Designing a minibinder against a DUF3263 domain-containing protein

The target was a DUF3263 domain-containing protein, or possibly one domain of it. Its site combined a largely hydrophobic helical surface with a tryptophan-bearing loop and an arginine-rich stretch near the C terminus.

Target sequence: MDSLTNQERAMLDLETRWWQTAGGKERAIRELGMTPVRYYQLLSRLLGTEKAMAYAAVTVHRLQRVRRPSRDG

Starting binder, 76 residues: STKDWIKRKSKIADQIIKEVKKGKSTREELLDYEAILWALLGVLDEQVQVYGDKEAKKLLKKYQKAFAKVEKALAQ

The two are predicted to dock like this:
Amino acid sequence: MDSLTNQERAMLDLETRWWQTAGGKERAIRELGMTPVRYYQLLSRLLGTEKAMAYAAVTVHRLQRVRRPSRDG
Amino acid sequence: STKDWIKRKSKIADQIIKEVKKGKSTREELLDYEAILWALLGVLDEQVQVYGDKEAKKLLKKYQKAFAKVEKALAQ
């Protein structure tokens, strides 16, 4: 069974929004009870799942684009 | 400020690029590098998408390449 946990849902919600400051996002991650390393390790695994795509397809696509090298332009 | 944050993280990202080139990073170090780079990429992408910031776009391209190298090292 591949239901999103509350934590996984909160992580995807966190990635969906635009932030006023970069420090605000860092604080929000810590308020989830995670270090930045753990957050991004879990996010990396989560982005590869069907449940994340079903929940937040636009966000998942943006994050995968951001992680890839862009074409030389 | 966000510009100051980007400056600080870019300095760290440049050091990560140097460390990854040495080819001796542990998996734990590479996971740290991945997290730092990913956070920076997200902020840079926001500056590009929301504000059209051309300098952020240049940095985004640079650090996307660094991120790909870290990902490759982790997949070894």

Every structure and binding outcome described here came from computation, not experiment.

In the starting model, binder helix 2 supplied most of the interface, with Trp38 at its center. Helix 1 reached target Ala22 and Glu26, while helix 3 followed the target from Arg65 to Pro69. Each trial was compared with the parent, meaning the best design up to that point.

1. W38R was predicted to be severely damaging. Binder Trp38 had rested against target Tyr40, Leu43, Ser44, Leu47 and Arg67, whereas the arginine variant could not be placed reliably on the target. Putting a positive charge among hydrophobic side chains, beside another arginine, was probably too costly.

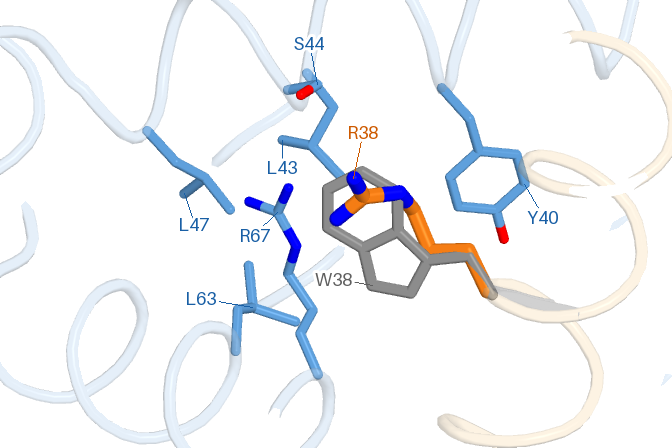
W38R laid onto the parent's pose, with the old side chain gray, the new one orange, and target Tyr40, Leu43, Leu47 and Arg67 among the residues in blue. Only one of the repeated predictions is pictured each time, with dashes for its possible hydrogen bonds; the description keeps to bonds found in a majority of the models.

2. E34K ranked lower than the parent. Binder Glu34, on helix 2, had only grazed target Ser44 and Arg67. Lysine brought a positive charge close to that arginine, suggesting repulsion. A hydrogen bond gained between binder Thr2 and the backbone of target Ala22 did not compensate.

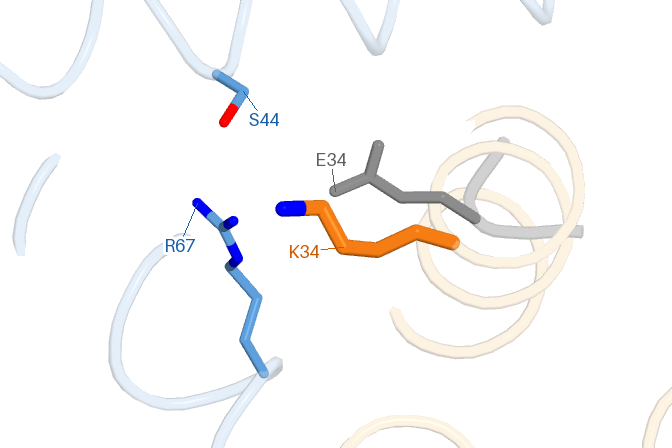
E34K beside target Ser44 and Arg67.

3. T2D outperformed the starting design in silico and became the parent. At the beginning of helix 1, threonine had made only glancing contact with target Gln20, Thr21 and Ala22. Aspartate settled against Thr21 and hydrogen-bonded to the Ala22 backbone. Carboxylates suit the exposed backbone NH groups where a helix begins, as the target's did here. That may have outweighed the loss of contacts from binder Glu46 to target Trp19 and binder Gln49 to target Trp18.

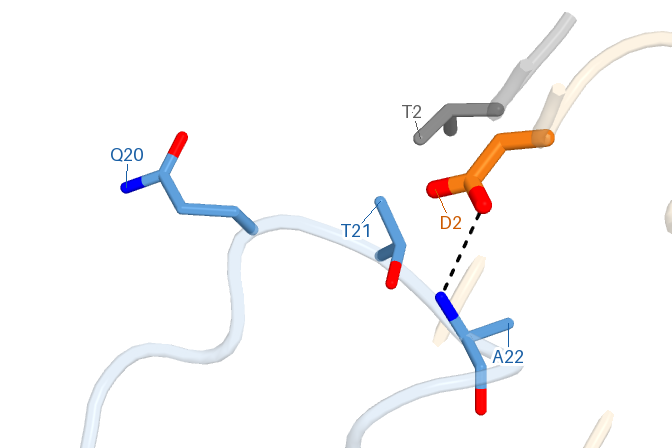
T2D beside target Gln20, Thr21 and Ala22.

4. Q49E was predicted to be harmless but brought no gain, so the parent stayed. Both side chains at this helix 2 position merely brushed target Arg65, and the added negative charge produced no salt bridge.

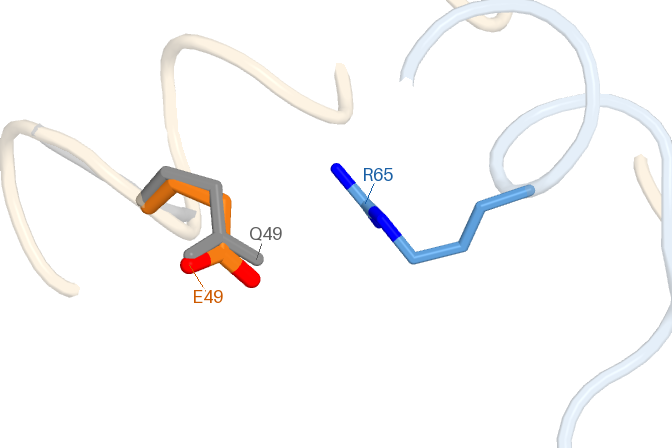
Q49E near target Arg65.

5. E46Q was predicted to strengthen binding and was carried forward. Binder Glu46, on helix 2, had leaned against target Trp18. Glutamine kept that contact and restored a hydrogen bond to the backbone of target Trp19. A neutral amide is easier to withdraw from water than a carboxylate, which plausibly suited this aromatic loop.

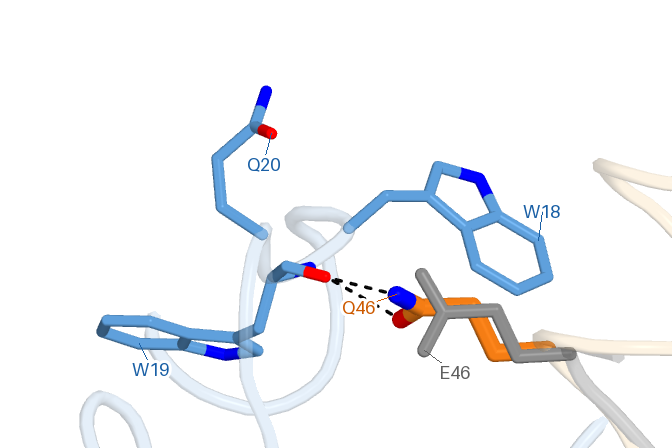
E46Q with target Trp18, Trp19 and Gln20.

6. D2T, a reversion, underperformed in silico. Threonine gave up the close contact with target Thr21 and the bond to the Ala22 backbone. Farther away, binder Asp32, Glu34 and Trp38 lost their respective contacts with target Gln41, Arg67 and Leu63, so the penalty may not have been purely local.

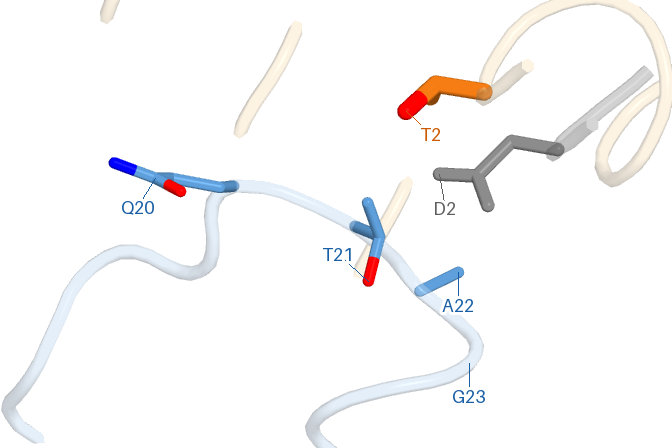
D2T with target Gln20, Thr21, Ala22 and Gly23.

7. W5Y ranked level with the parent and was not kept. Like tryptophan, tyrosine on helix 1 lay against target Ala22 and hydrogen-bonded to Glu26, so either aromatic donor apparently served. The salt bridge from binder Lys9 to target Glu26 disappeared without evident cost.

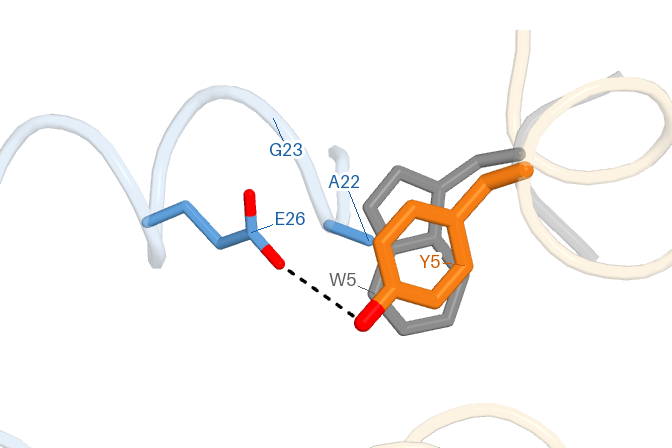
W5Y beside target Ala22, Gly23 and Glu26.

8. W38F was predicted to be advantageous and entered the parent. Phenylalanine retained tryptophan's contacts with target Tyr40, Leu43, Leu47, Leu63 and Arg67, dropping polar Ser44. The smaller, wholly nonpolar ring may have seated helix 2 better. Binder Ala35 now met target Gln41, and binder Glu34 and Lys61 gained salt bridges to target Arg45 and Asp72, respectively, although binder Lys9 lost its bridge to target Glu26.

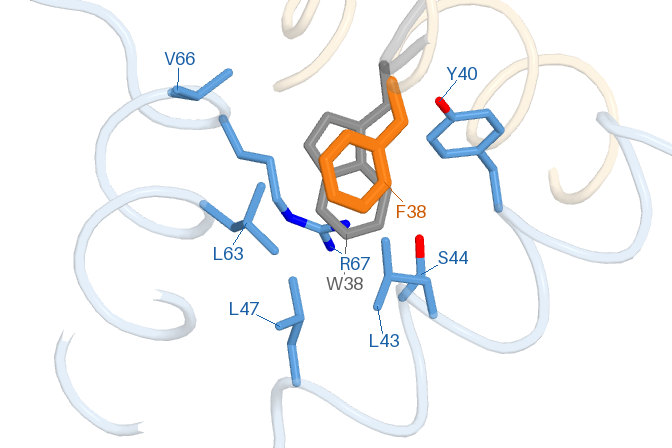
W38F among target Tyr40, Leu43, Ser44, Leu47, Leu63 and Arg67.

9. Q46N was predicted to be tolerated, and glutamine stayed. The shorter asparagine scarcely reached target Trp18 and Trp19 and lacked the backbone hydrogen bond. Since the ranking held anyway, the gain in trial 5 may have owed more to removing the charge than to making that bond.

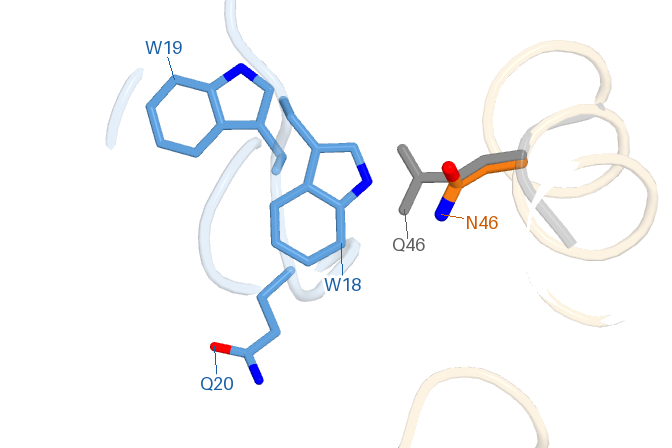
Q46N with target Trp18, Trp19 and Gln20.

10. D2T, repeated on the parent carrying Phe38, left the ranking essentially unchanged, and Asp2 remained. Threonine again lost the close contact with target Thr21, but this time preserved the hydrogen bond to the Ala22 backbone. Together with trials 3 and 6, this suggested that the bond mattered more than which residue supplied it.

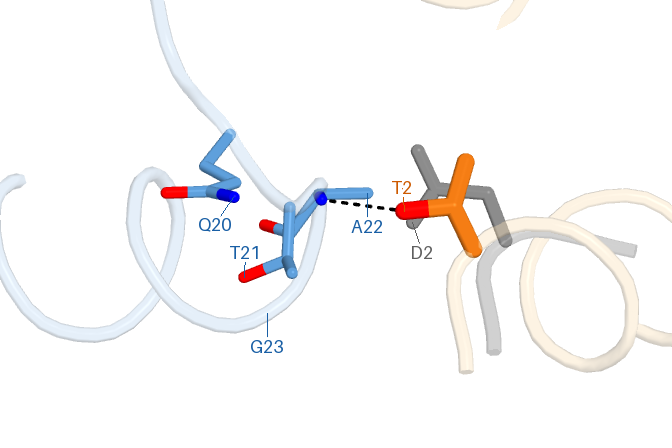
D2T beside target Gln20, Thr21, Ala22 and Gly23.

11. A68P ranked about equal to the parent and was set aside. Both residues on helix 3 touched target Pro69. Binder Leu41 and Val50 picked up contacts with target Arg67 and Trp18, respectively, while binder Gln64 lost its contact with Pro69. Proline usually disrupts helices, so this neutral prediction was no assurance of a stable fold.

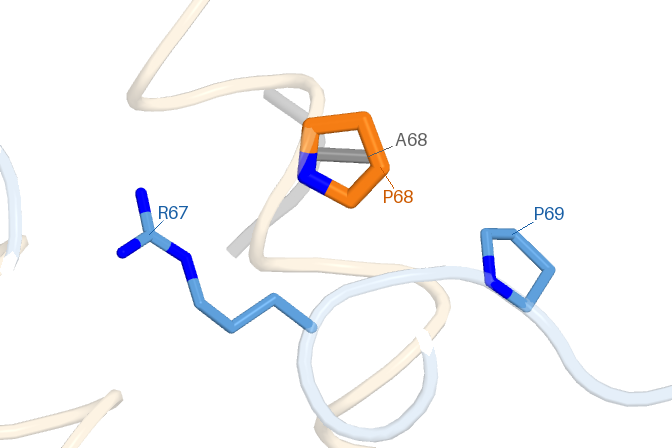
A68P near target Arg67 and Pro69.

12. A35M was predicted to weaken binding. On helix 2, alanine had fitted against target Val37, Tyr40 and Gln41; methionine traded Gln41 for Pro36. Binder Asp32 lost its hydrogen bond to target Gln41, and binder Glu34 its salt bridges to target Arg45 and Arg67. Contacts gained farther along the helix, with target Arg62, Trp18 and Trp19, did not compensate. The extra bulk probably shifted a closely seated helix.

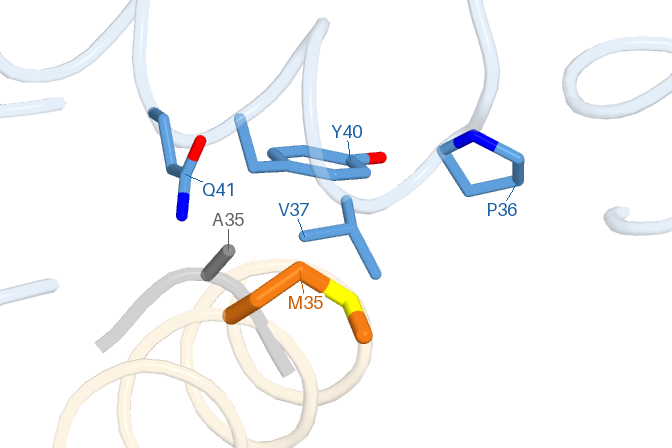
A35M against target Pro36, Val37, Tyr40 and Gln41.

13. K61R made no appreciable difference in silico and was not adopted. Lysine on helix 3 had formed a salt bridge with target Asp72, whereas arginine only skimmed target Ser70. That peripheral ion pair evidently contributed little.

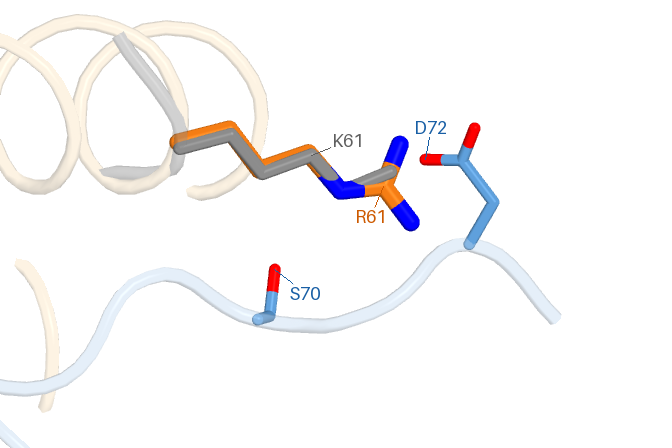
K61R near target Ser70 and Asp72.

14. E71K was predicted to be harmless, leaving the parent in place. On helix 3, a salt bridge to target Arg67 gave way to neighboring positive charges, and the binder's bridges to target Arg45 and Asp72 also vanished. The contacts did not explain why this charge reversal was tolerated when E34K was not.

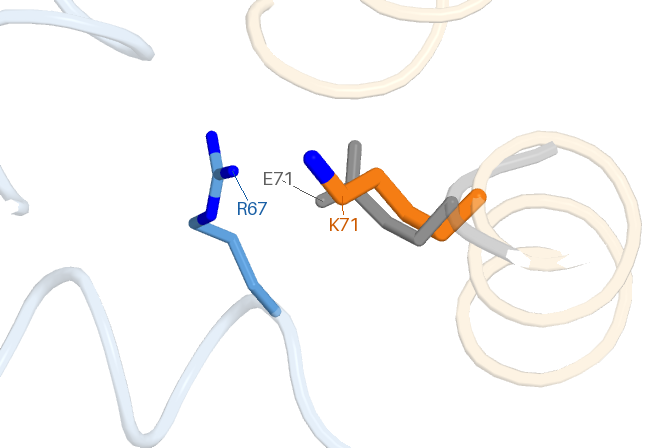
E71K beside target Arg67.

15. E34D ranked alongside the parent, which kept glutamate. The shorter acid exchanged salt bridges with target Arg45 and Arg67 for a hydrogen bond to Ser44, and the backbone of binder Leu31 gained one to target Gln41. Read with trial 2, this suggested that avoiding positive charge here mattered more than any particular bridge.

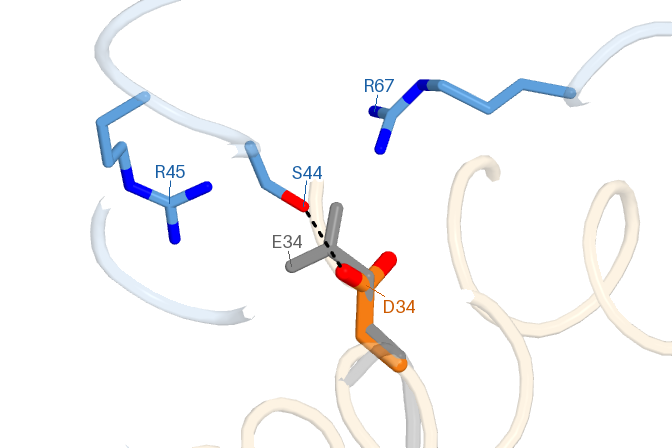
E34D with target Ser44, Arg45 and Arg67.

16. Q49M was predicted to be tolerated but was not taken forward. Glutamine had been only marginally in touch with target Arg65, and methionine found no lasting partner, consistent with a position at the interface's edge. The bridge from binder Lys61 to target Asp72 again appeared dispensable.

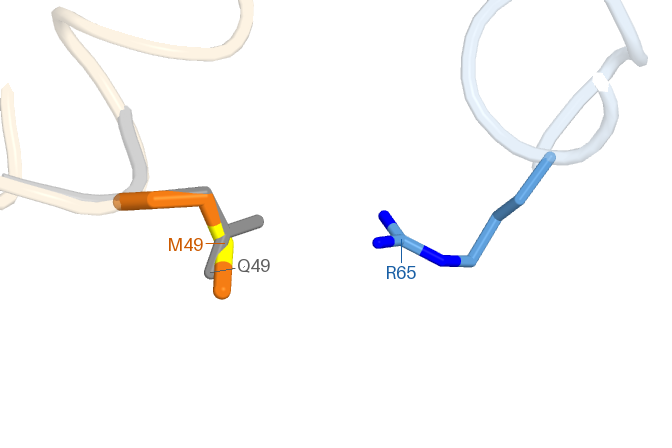
Q49M near target Arg65.

17. F38Y was predicted to be harmful, so phenylalanine stayed. Tyrosine still met target Leu43, Leu47 and Arg67 and hydrogen-bonded to the Leu63 backbone, but no longer nestled against Tyr40 or Leu63. Binder Lys61 also lost its salt bridge. Accommodating the hydroxyl probably cost more in hydrophobic fit than the new bond returned.

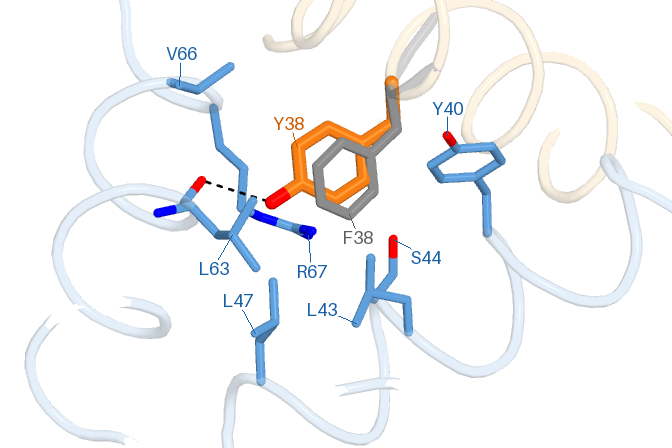
F38Y among target Tyr40, Leu43, Leu47, Leu63 and Arg67.

The best design was the parent established in trial 8. It carried T2D+W38F+E46Q, ranked far higher than the start and had a confidently predicted interface.

Final binder: SDKDWIKRKSKIADQIIKEVKKGKSTREELLDYEAILFALLGVLDQQVQVYGDKEAKKLLKKYQKAFAKVEKALAQ

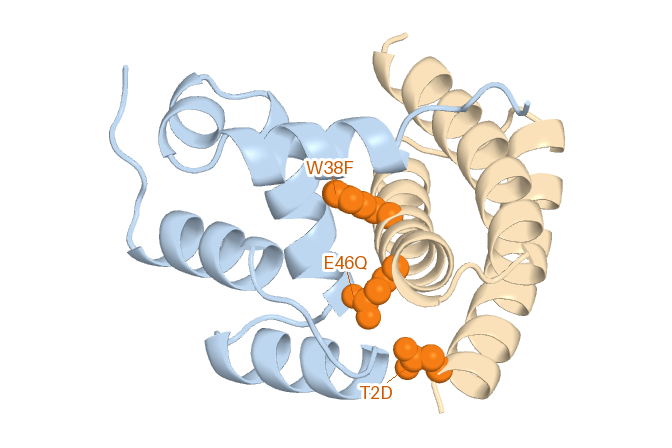
The final complex, with the target pale blue, the binder pale orange and the side chains changed by T2D+W38F+E46Q as orange spheres.

Overall, the predictions favored an interface built on binder helix 2. Position 38 did best with a nonpolar aromatic ring against target Tyr40, Leu43, Leu47, Leu63 and Arg67. Nearby, the models preferred small alanine at 35, an acid at 34 and a neutral amide at 46, beside target Trp18. On helix 1, they favored a side chain at 2 that bonded to the target's Ala22 backbone, which aspartate did more consistently than threonine, and accepted tryptophan or tyrosine at 5.

Binder positions 49, 61, 68 and 71 tolerated the substitutions tried, while other contact residues, including Asp45, Gln64 and Phe67, went untested. The changes to avoid, according to the predictions, were a hydroxyl on the ring at 38, bulk at 35, positive charge at 34, negative charge at 46 and, above all, arginine at 38.